Sequence edits in a minibinder for a YdhG-like protein

The target is a bacterial YdhG-like domain-containing protein.

Target sequence: MKKRPSSRKEMKPQKFKSVEEYLASQDPTKARTLRSVIDFILAQFPELESKISWNVPTIYRNGKYVVGLAAFKHHLTFSAWSPRVIEDFKVRLAKFVVWKNCFQIPVDWKIDRKLVKDLVRARLAELD

Starting binder sequence: PSEEEQAELEAVSRALVEMLFSRGIEASDDEMYEMLSKILRKMGYEVDEEIKNFLIFVLALAVQQIKEEQ

The predicted pose of the binder on its target:
């Protein structure tokens, strides 16, 4: 089902064809952080795959969304793709700026591997 | 959703958030989600639980982007 785009913008946003293209478009610090998160997740959960969806990096299991990542000017965003998972982790996420299904991480975040692994595991358990 | 449907959802989400910010209307995440859901249903989209997770993520992206532009 299709509708026309809303209003005209002065600058057309870049559409990314791959995660590698997305990362190449980011400053080096953000790219390294996002890559470290993605690489860790794919190493820990080899059945998952990454691709672009919603014009940002996303991680899937068998067509179901597990993680979404995005870069902004002053922070990154990690989505567990589940309001339930975020709520269950609210104590462990207390130091972050939290949204309904995601939270903000610093552009140069030293990955908290246990936290990331636990979040992904919780979302995967929700899918089965 | 298709790439074209994703682009439409992103554009509608951004337009909603821009309208709220420009008019000084404060809305919670839940209120924005409900407004967006109503708009999309009028546009002919079915908003089920899987689409809800998409909309929540896309709204969060739109709000974060627009706040940076302020």
């Amino acid at each position: 089902m299709k509708k026309r785009p809303s209003s005209r913008k002065e600058m057309k946003p870049q559409k990314f064809k791959s995660v590698e293209e997305y990362l190449a478009s980011q400053d080096p610090t953000k790219a390294r952080t996002l890559r470290s998160v993605i690489d860790f997740i794919l190493a820990q959960f080899p059945e998952l795959e990454s691709k672009i969806s919603w014009n940002v990096p996303t991680i899937y299991r068998n067509g179901k969304y597990v993680v979404g990542l995005a870069a902004f000017k002053h922070h990154l965003t990690f989505s567990a793709w589940s309001p339930r998972v975020i709520e269950d982790f609210k104590v462990r996420l207390a130091k972050f700026v939290v949204w309904k299904n995601c939270f903000q991480i610093p552009v140069d975040w030293k990955i908290d591997r246990k936290l990331v692994k636990d979040l992904v595991r919780a979302r995967l358990a929700e899918l089965d | 959703p298709s790439e074209e449907e994703q682009a439409e959802l992103e554009a509608v989400s951004r337009a909603l958030v821009e309208m709220l910010f420009s008019r000084g209307i404060e809305a919670s995440d839940d209120e924005m989600y409900e407004m967006l859901s109503k708009i999309l249903r009028k546009m002919g989209y079915e908003v089920d639980e899987e689409i809800k997770n998409f909309l929540i993520f896309v709204l969060a992206l739109a709000v974060q982007q627009i706040k940076e532009e302020q």

Every structure and every verdict on binding here comes from a computed prediction, and none was measured.

What is the binder edit N53W likely to do to binding?

Prediction: Likely nothing. In the binder's third helix, Asn53 hydrogen-bonds to the backbone of target Trp81. Tryptophan gives up that bond but lies against target Trp81, Ser82, Pro83 and Arg123, apparently an even trade. The template, meaning the best design so far and the basis of each new mutant, remains the starting sequence.

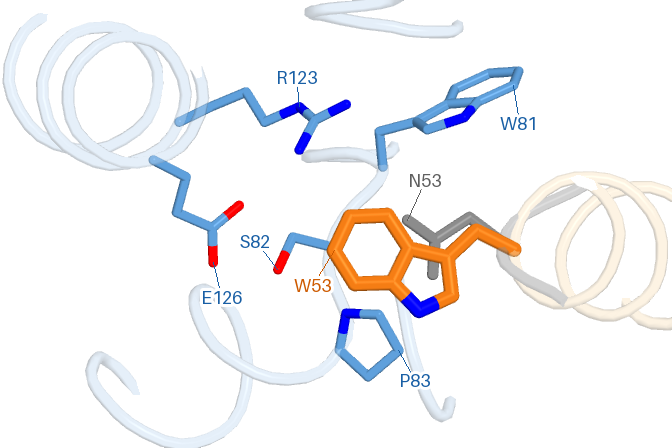
N53W beside target Trp81, Ser82, Pro83 and Arg123, with the old side chain gray, the new one orange and target residues blue. These views use one predicted model apiece and draw its polar contacts as dashes; the text goes by what most predictions agree on, which may be fewer bonds.

Should I expect I56M to boost binding?

Prediction: No, expect about the same binding. Binder Ile56, in helix 3, rests against target Lys100 and Asn101, while methionine reaches only Lys100. The contact with Asn101 seems to matter little, and the template keeps isoleucine.

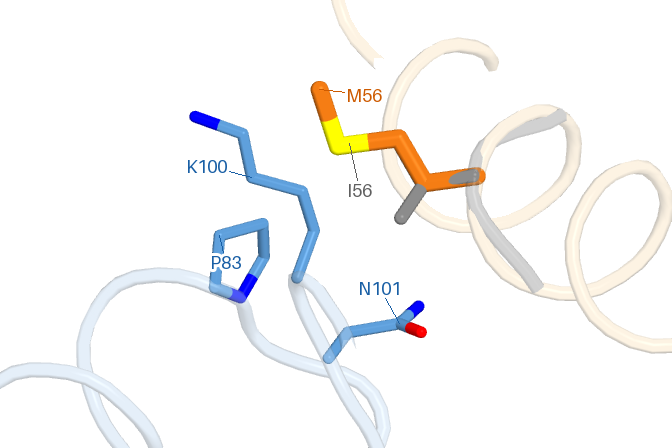
I56M with target Pro83, Lys100 and Asn101.

Would the A15Q/V63E mutant bind the target better or worse than the template?

Prediction: Neither; about the same. Binder position 15, in helix 1, has no consistent target contact with either residue. In helix 3, Glu63 leans on target Trp99 as valine does, perhaps through the carbon stem of its side chain. Neither edit is kept.

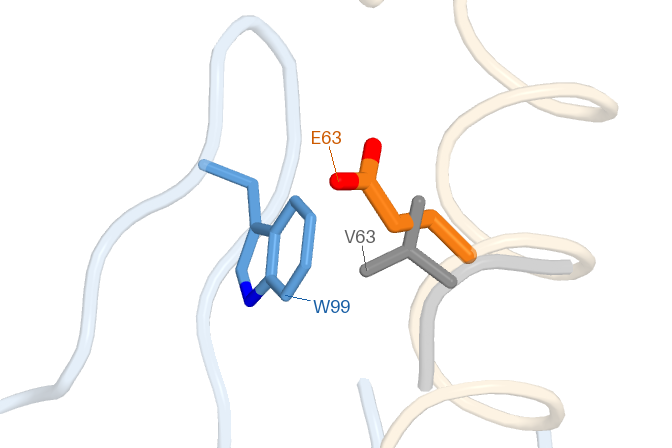
V63E next to target Trp99.

Does F54M/F57K sacrifice binding strength?

Prediction: Yes, a large loss is expected. In the template's helix 3, Phe54 contacts target Trp54, Tyr65 and Trp81, and Phe57 contacts target Val56, Gly68, Ser79 and Trp81. The mutant cannot be placed reliably on the target. Burying a charged lysine in this largely nonpolar patch is a plausible cause, but the two edits cannot be separated, and both are dropped.

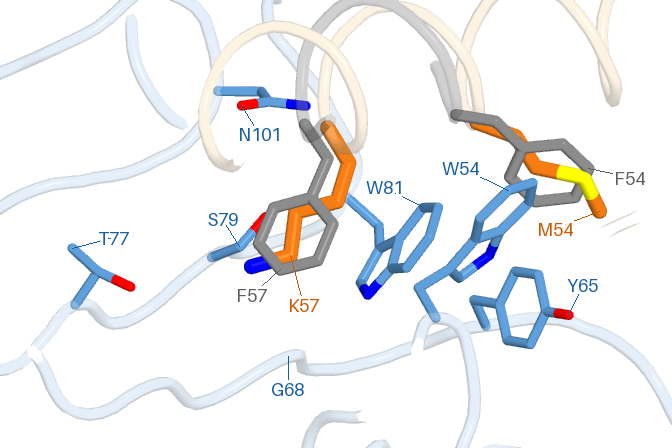
F54M and F57K among target Trp54, Tyr65, Ser79 and Trp81.

What is the net effect on binding when the template takes on E5P and L61Y?

Prediction: A large net loss, with no dependable model of the complex. Binder Glu5 has no regular target partner, but proline could disrupt helix 1. Binder Leu61, in helix 3, sits against target Val56 and Phe72, where tyrosine may be too bulky. Either edit could be responsible, and the template stands.

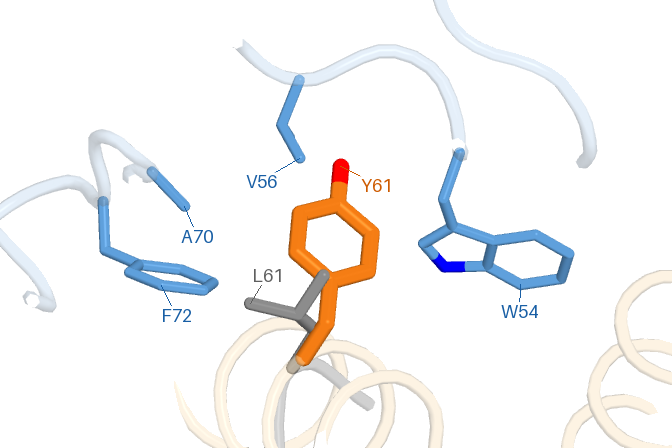
L61Y with target Trp54, Val56, Ala70 and Phe72.

What is F57L likely to do to binding?

Prediction: Likely nothing. At binder position 57, leucine keeps the contacts with target Ser79 and Trp81 and exchanges Val56 and Gly68 for Cys102. A hydrophobic side chain seems sufficient here, even without a ring. The template retains Phe57.

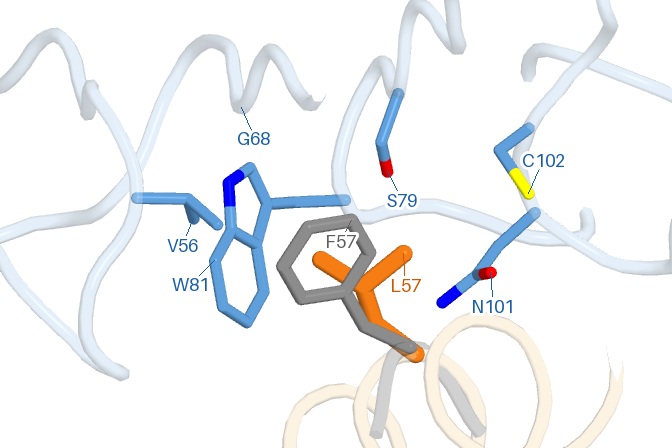
F57L among target Val56, Gly68, Ser79, Trp81 and Cys102.

Should I expect A60Y to boost binding?

Prediction: Yes, a large boost is likely. Binder Ala60, in helix 3, touches only target Trp99. Tyrosine lies against target Thr77, Trp99 and Cys102 and hydrogen-bonds to Thr77 and Gln104. It appears to fill vacant space over the target's strands while finding partners for its hydroxyl, which outweighs losses such as the bond from binder Gln64 to target Thr77. This mutant becomes the template.

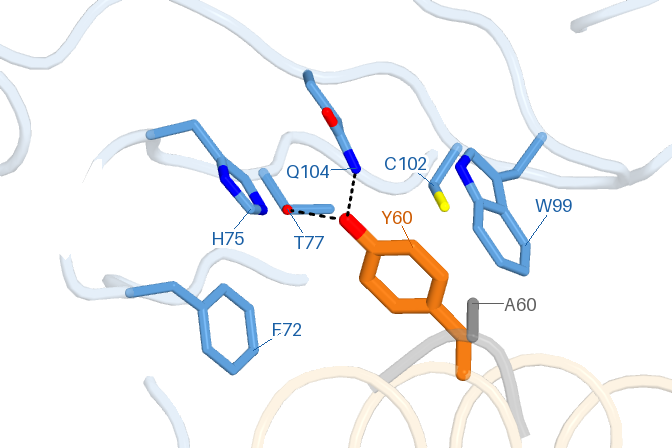
A60Y with target Thr77, Trp99, Cys102 and Gln104.

Would the P1L/E69Y mutant bind better or worse than the template?

Prediction: Far worse. At the binder's N terminus, Pro1 rests on target Trp54, while binder Glu69, at the end of helix 3, grazes target Met11. Neither replacement holds a steady contact. The hydrogen bonds from binder Gln6 to target Trp54 and from binder Asn53 to target Asn101 also disappear, suggesting a wider shift in fit. Neither edit can be singled out, and neither is kept.

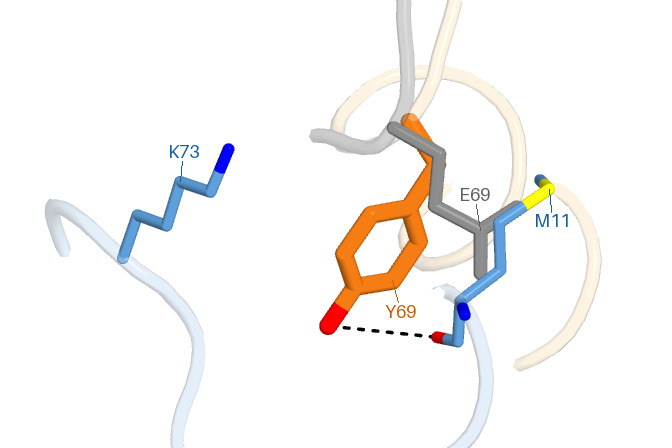
E69Y near target Met11 and Lys73.

Does L9I sacrifice binding strength?

Prediction: No, predicted strength improves. Leucine and isoleucine at this helix 1 position both contact target Trp54, and far away, binder Glu69 settles against target Met11. Isoleucine's branching may suit the tryptophan ring better, though the contacts do not clearly explain the gain. L9I joins A60Y in the template.

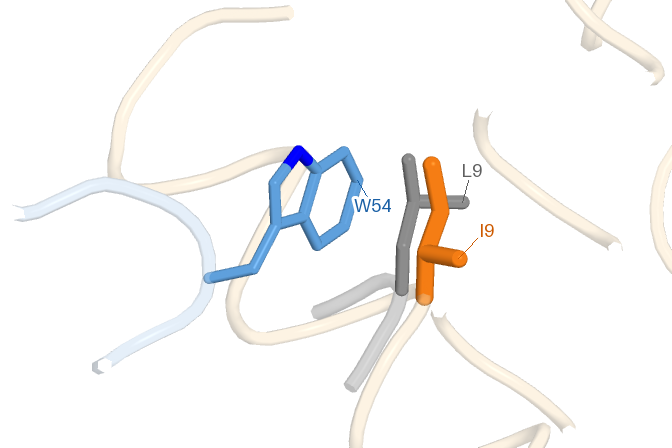
L9I beside target Trp54.

What is the net effect on binding of introducing Y60S?

Prediction: A net loss. Serine at binder position 60 only brushes target Asn101 and Cys102. It has a hydroxyl, but seems too short to reproduce tyrosine's bonds to target Thr77 and Gln104 or its contact with Trp99. Tyr60 stays.

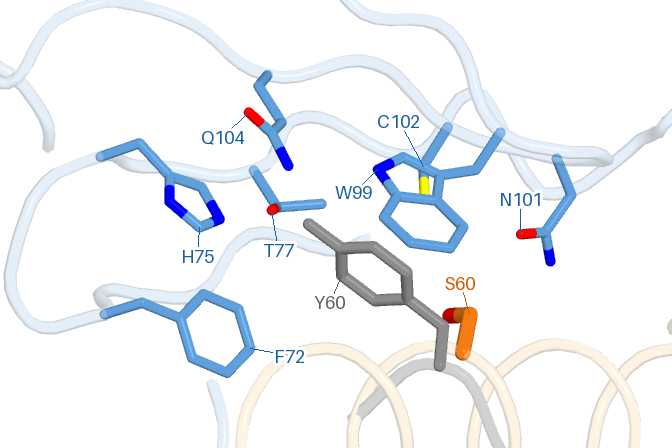
Y60S with target Thr77, Trp99, Asn101, Cys102 and Gln104.

What is V58M likely to do to binding?

Prediction: Likely diminish it. Binder Val58, in helix 3, touches target Trp54, and so does methionine, so the contacts offer little explanation. Compact valine may fit the space better than a long, flexible chain. The template is unchanged.

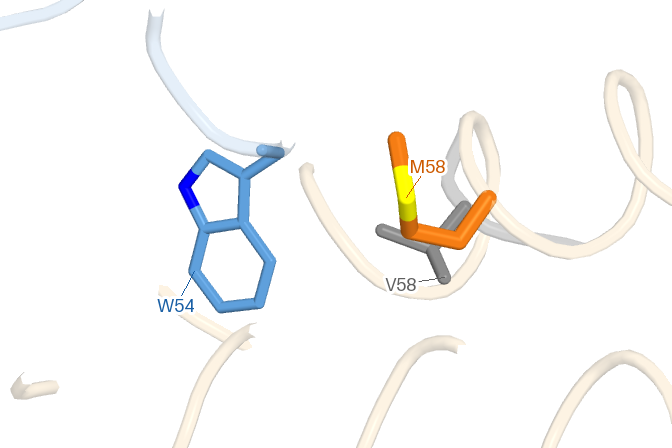
V58M next to target Trp54.

Should I expect Q6R to boost binding?

Prediction: No, expect a decline. Binder Gln6, in helix 1, lies against target Trp54 and hydrogen-bonds to its backbone. Arginine keeps the contact without the bond, and binder Gln64 also loses its bond to target His75. The glutamine amide probably helps fix the helix against this target loop, and it is retained.

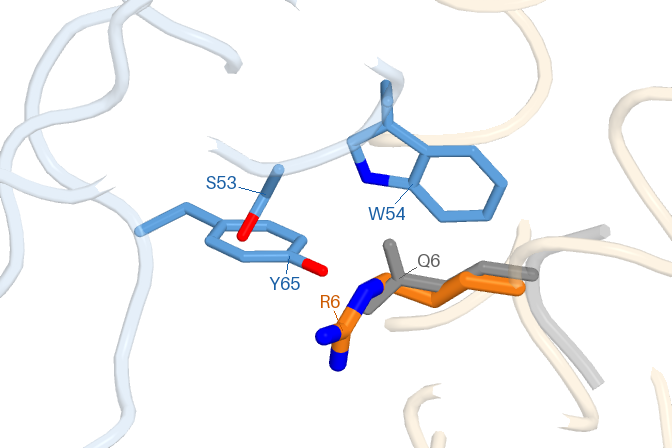
Q6R with target Ser53, Trp54 and Tyr65.

Would the Q65N mutant bind better or worse than the template?

Prediction: Neither; about the same. Binder position 65, in helix 3, only skims target Phe72 with either amide, so shortening it presumably costs little. The edit is not carried forward.

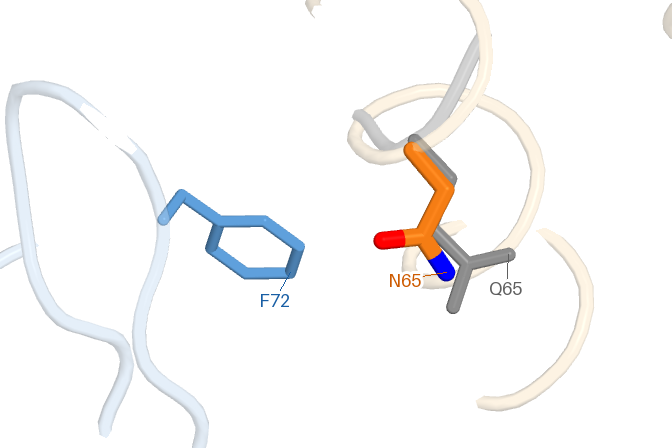
Q65N near target Phe72.

Does E68T sacrifice binding strength?

Prediction: Yes, strength is expected to fall. Late in helix 3, binder Glu68 lies along target Phe72 and Lys73 and hydrogen-bonds to the Lys73 backbone. Threonine still touches Lys73 but loses both the bond and Phe72, probably for lack of reach. Glu68 stays.

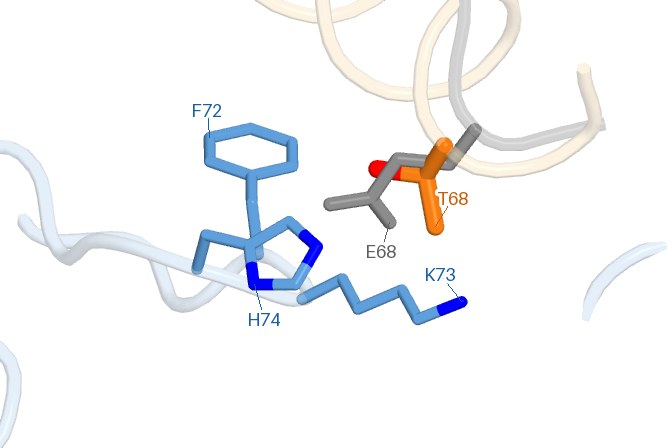
E68T beside target Phe72, Lys73 and His74.

What is the net effect on binding when the template is altered by Y60L?

Prediction: A large net loss. Leucine at binder position 60 touches the same target residues as tyrosine, namely Thr77, Trp99 and Cys102, but cannot hydrogen-bond to Thr77 or Gln104. Covering those polar groups without offering a partner may explain why it costs more than serine. The template keeps tyrosine.

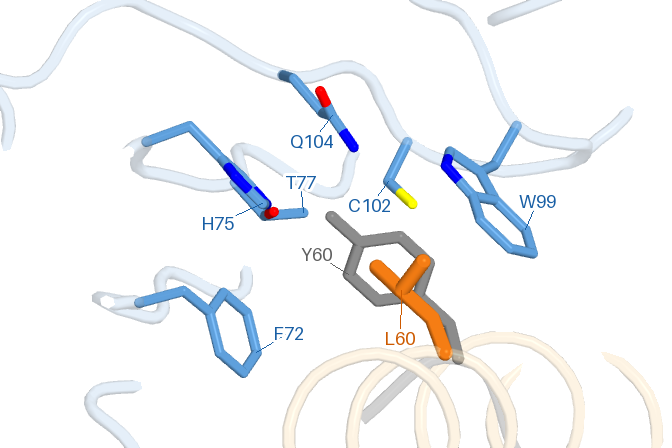
Y60L among target Thr77, Trp99, Cys102 and Gln104.

What are E10M and F54Q together likely to do to binding?

Prediction: Likely enhance it greatly. In helix 1, binder Glu10 touches target Trp54 and forms a salt bridge with Lys15; methionine gives up the bridge and spans Trp54 and Asn55. Binder Gln54 keeps phenylalanine's contacts with target Tyr65 and Trp81, and adds both packing and a hydrogen bond with target Trp54. A closer fit around that tryptophan may explain the gain, though neither edit is tested alone. Both enter the template.

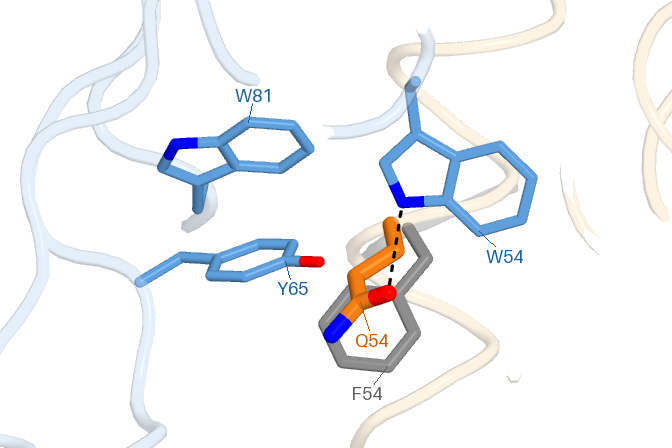
Binder edit F54Q with target Trp54, Tyr65 and Trp81.

Should I expect Q6I/E68N to boost binding?

Prediction: No, expect a decline. Binder Ile6 still touches target Trp54, but its side chain cannot bond to the backbone. Binder Asn68 preserves glutamate's contacts with target Phe72 and Lys73, hydrogen bond included. This points toward position 6 without isolating it. Both edits are set aside.

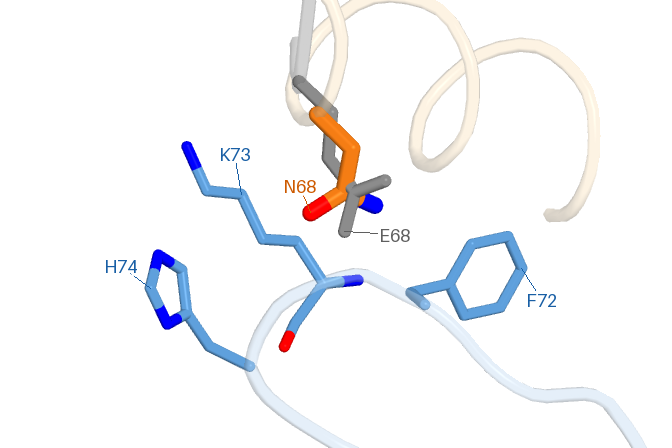
E68N with target Phe72, Lys73 and His74.

Would the Q6N mutant bind better or worse than the template?

Prediction: Worse. Binder Asn6 keeps an amide and still meets target Trp54, yet the backbone hydrogen bond is gone, probably because the side chain is one carbon shorter. Binder Pro1 also leaves target Trp54, and binder Met10 leaves target Asn55. Gln6 stays.

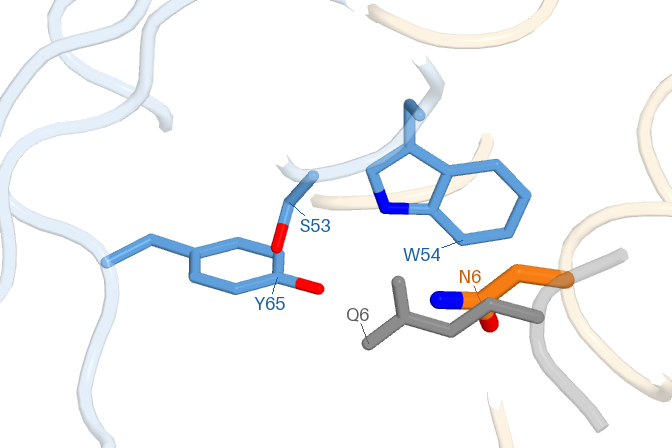
Q6N beside target Ser53, Trp54 and Tyr65.

The best design in the series carries L9I, E10M, F54Q and A60Y. It is predicted to bind far better than the starting design, and its interface is modelled with confidence.

Final binder sequence: PSEEEQAEIMAVSRALVEMLFSRGIEASDDEMYEMLSKILRKMGYEVDEEIKNQLIFVLYLAVQQIKEEQ

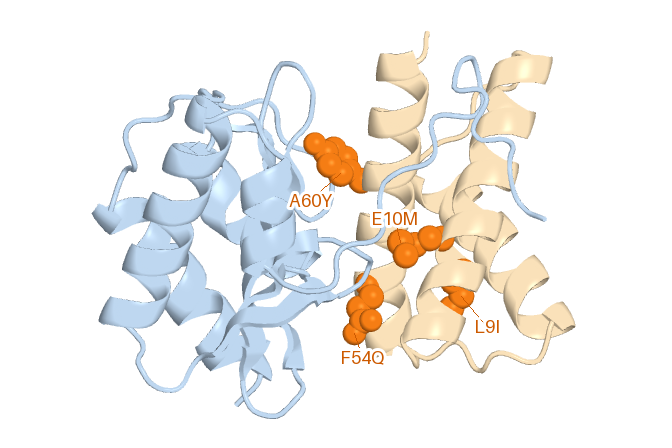
The whole final complex, with the target pale blue, the binder pale orange and side chains that differ from the start as orange spheres.

What does this target want from a binder?

The predictions favor tyrosine at binder position 60, where it combines packing against target Trp99 and Cys102 with hydrogen bonds to Thr77 and Gln104. Neither a short hydroxyl side chain nor plain hydrophobic bulk replaces it.

They also favor surrounding target Trp54 from helices 1 and 3. On the binder, that means glutamine at 6 to reach the target backbone, isoleucine at 9, compact valine at 58, and methionine at 10 paired with glutamine at 54. Along helix 3, the favored design has hydrophobic residues at 57 and 61, and a polar side chain at 68 able to reach the backbone of target Lys73. Binder positions 15, 53, 56, 63 and 65 appear tolerant of the edits tried.

The predictions disfavor edits that remove the hydrogen bonds at binder positions 6, 60 or 68, as well as methionine at 58. They also weigh heavily against F54M/F57K, E5P/L61Y and P1L/E69Y, although those warnings apply to the pairs rather than to any single edit.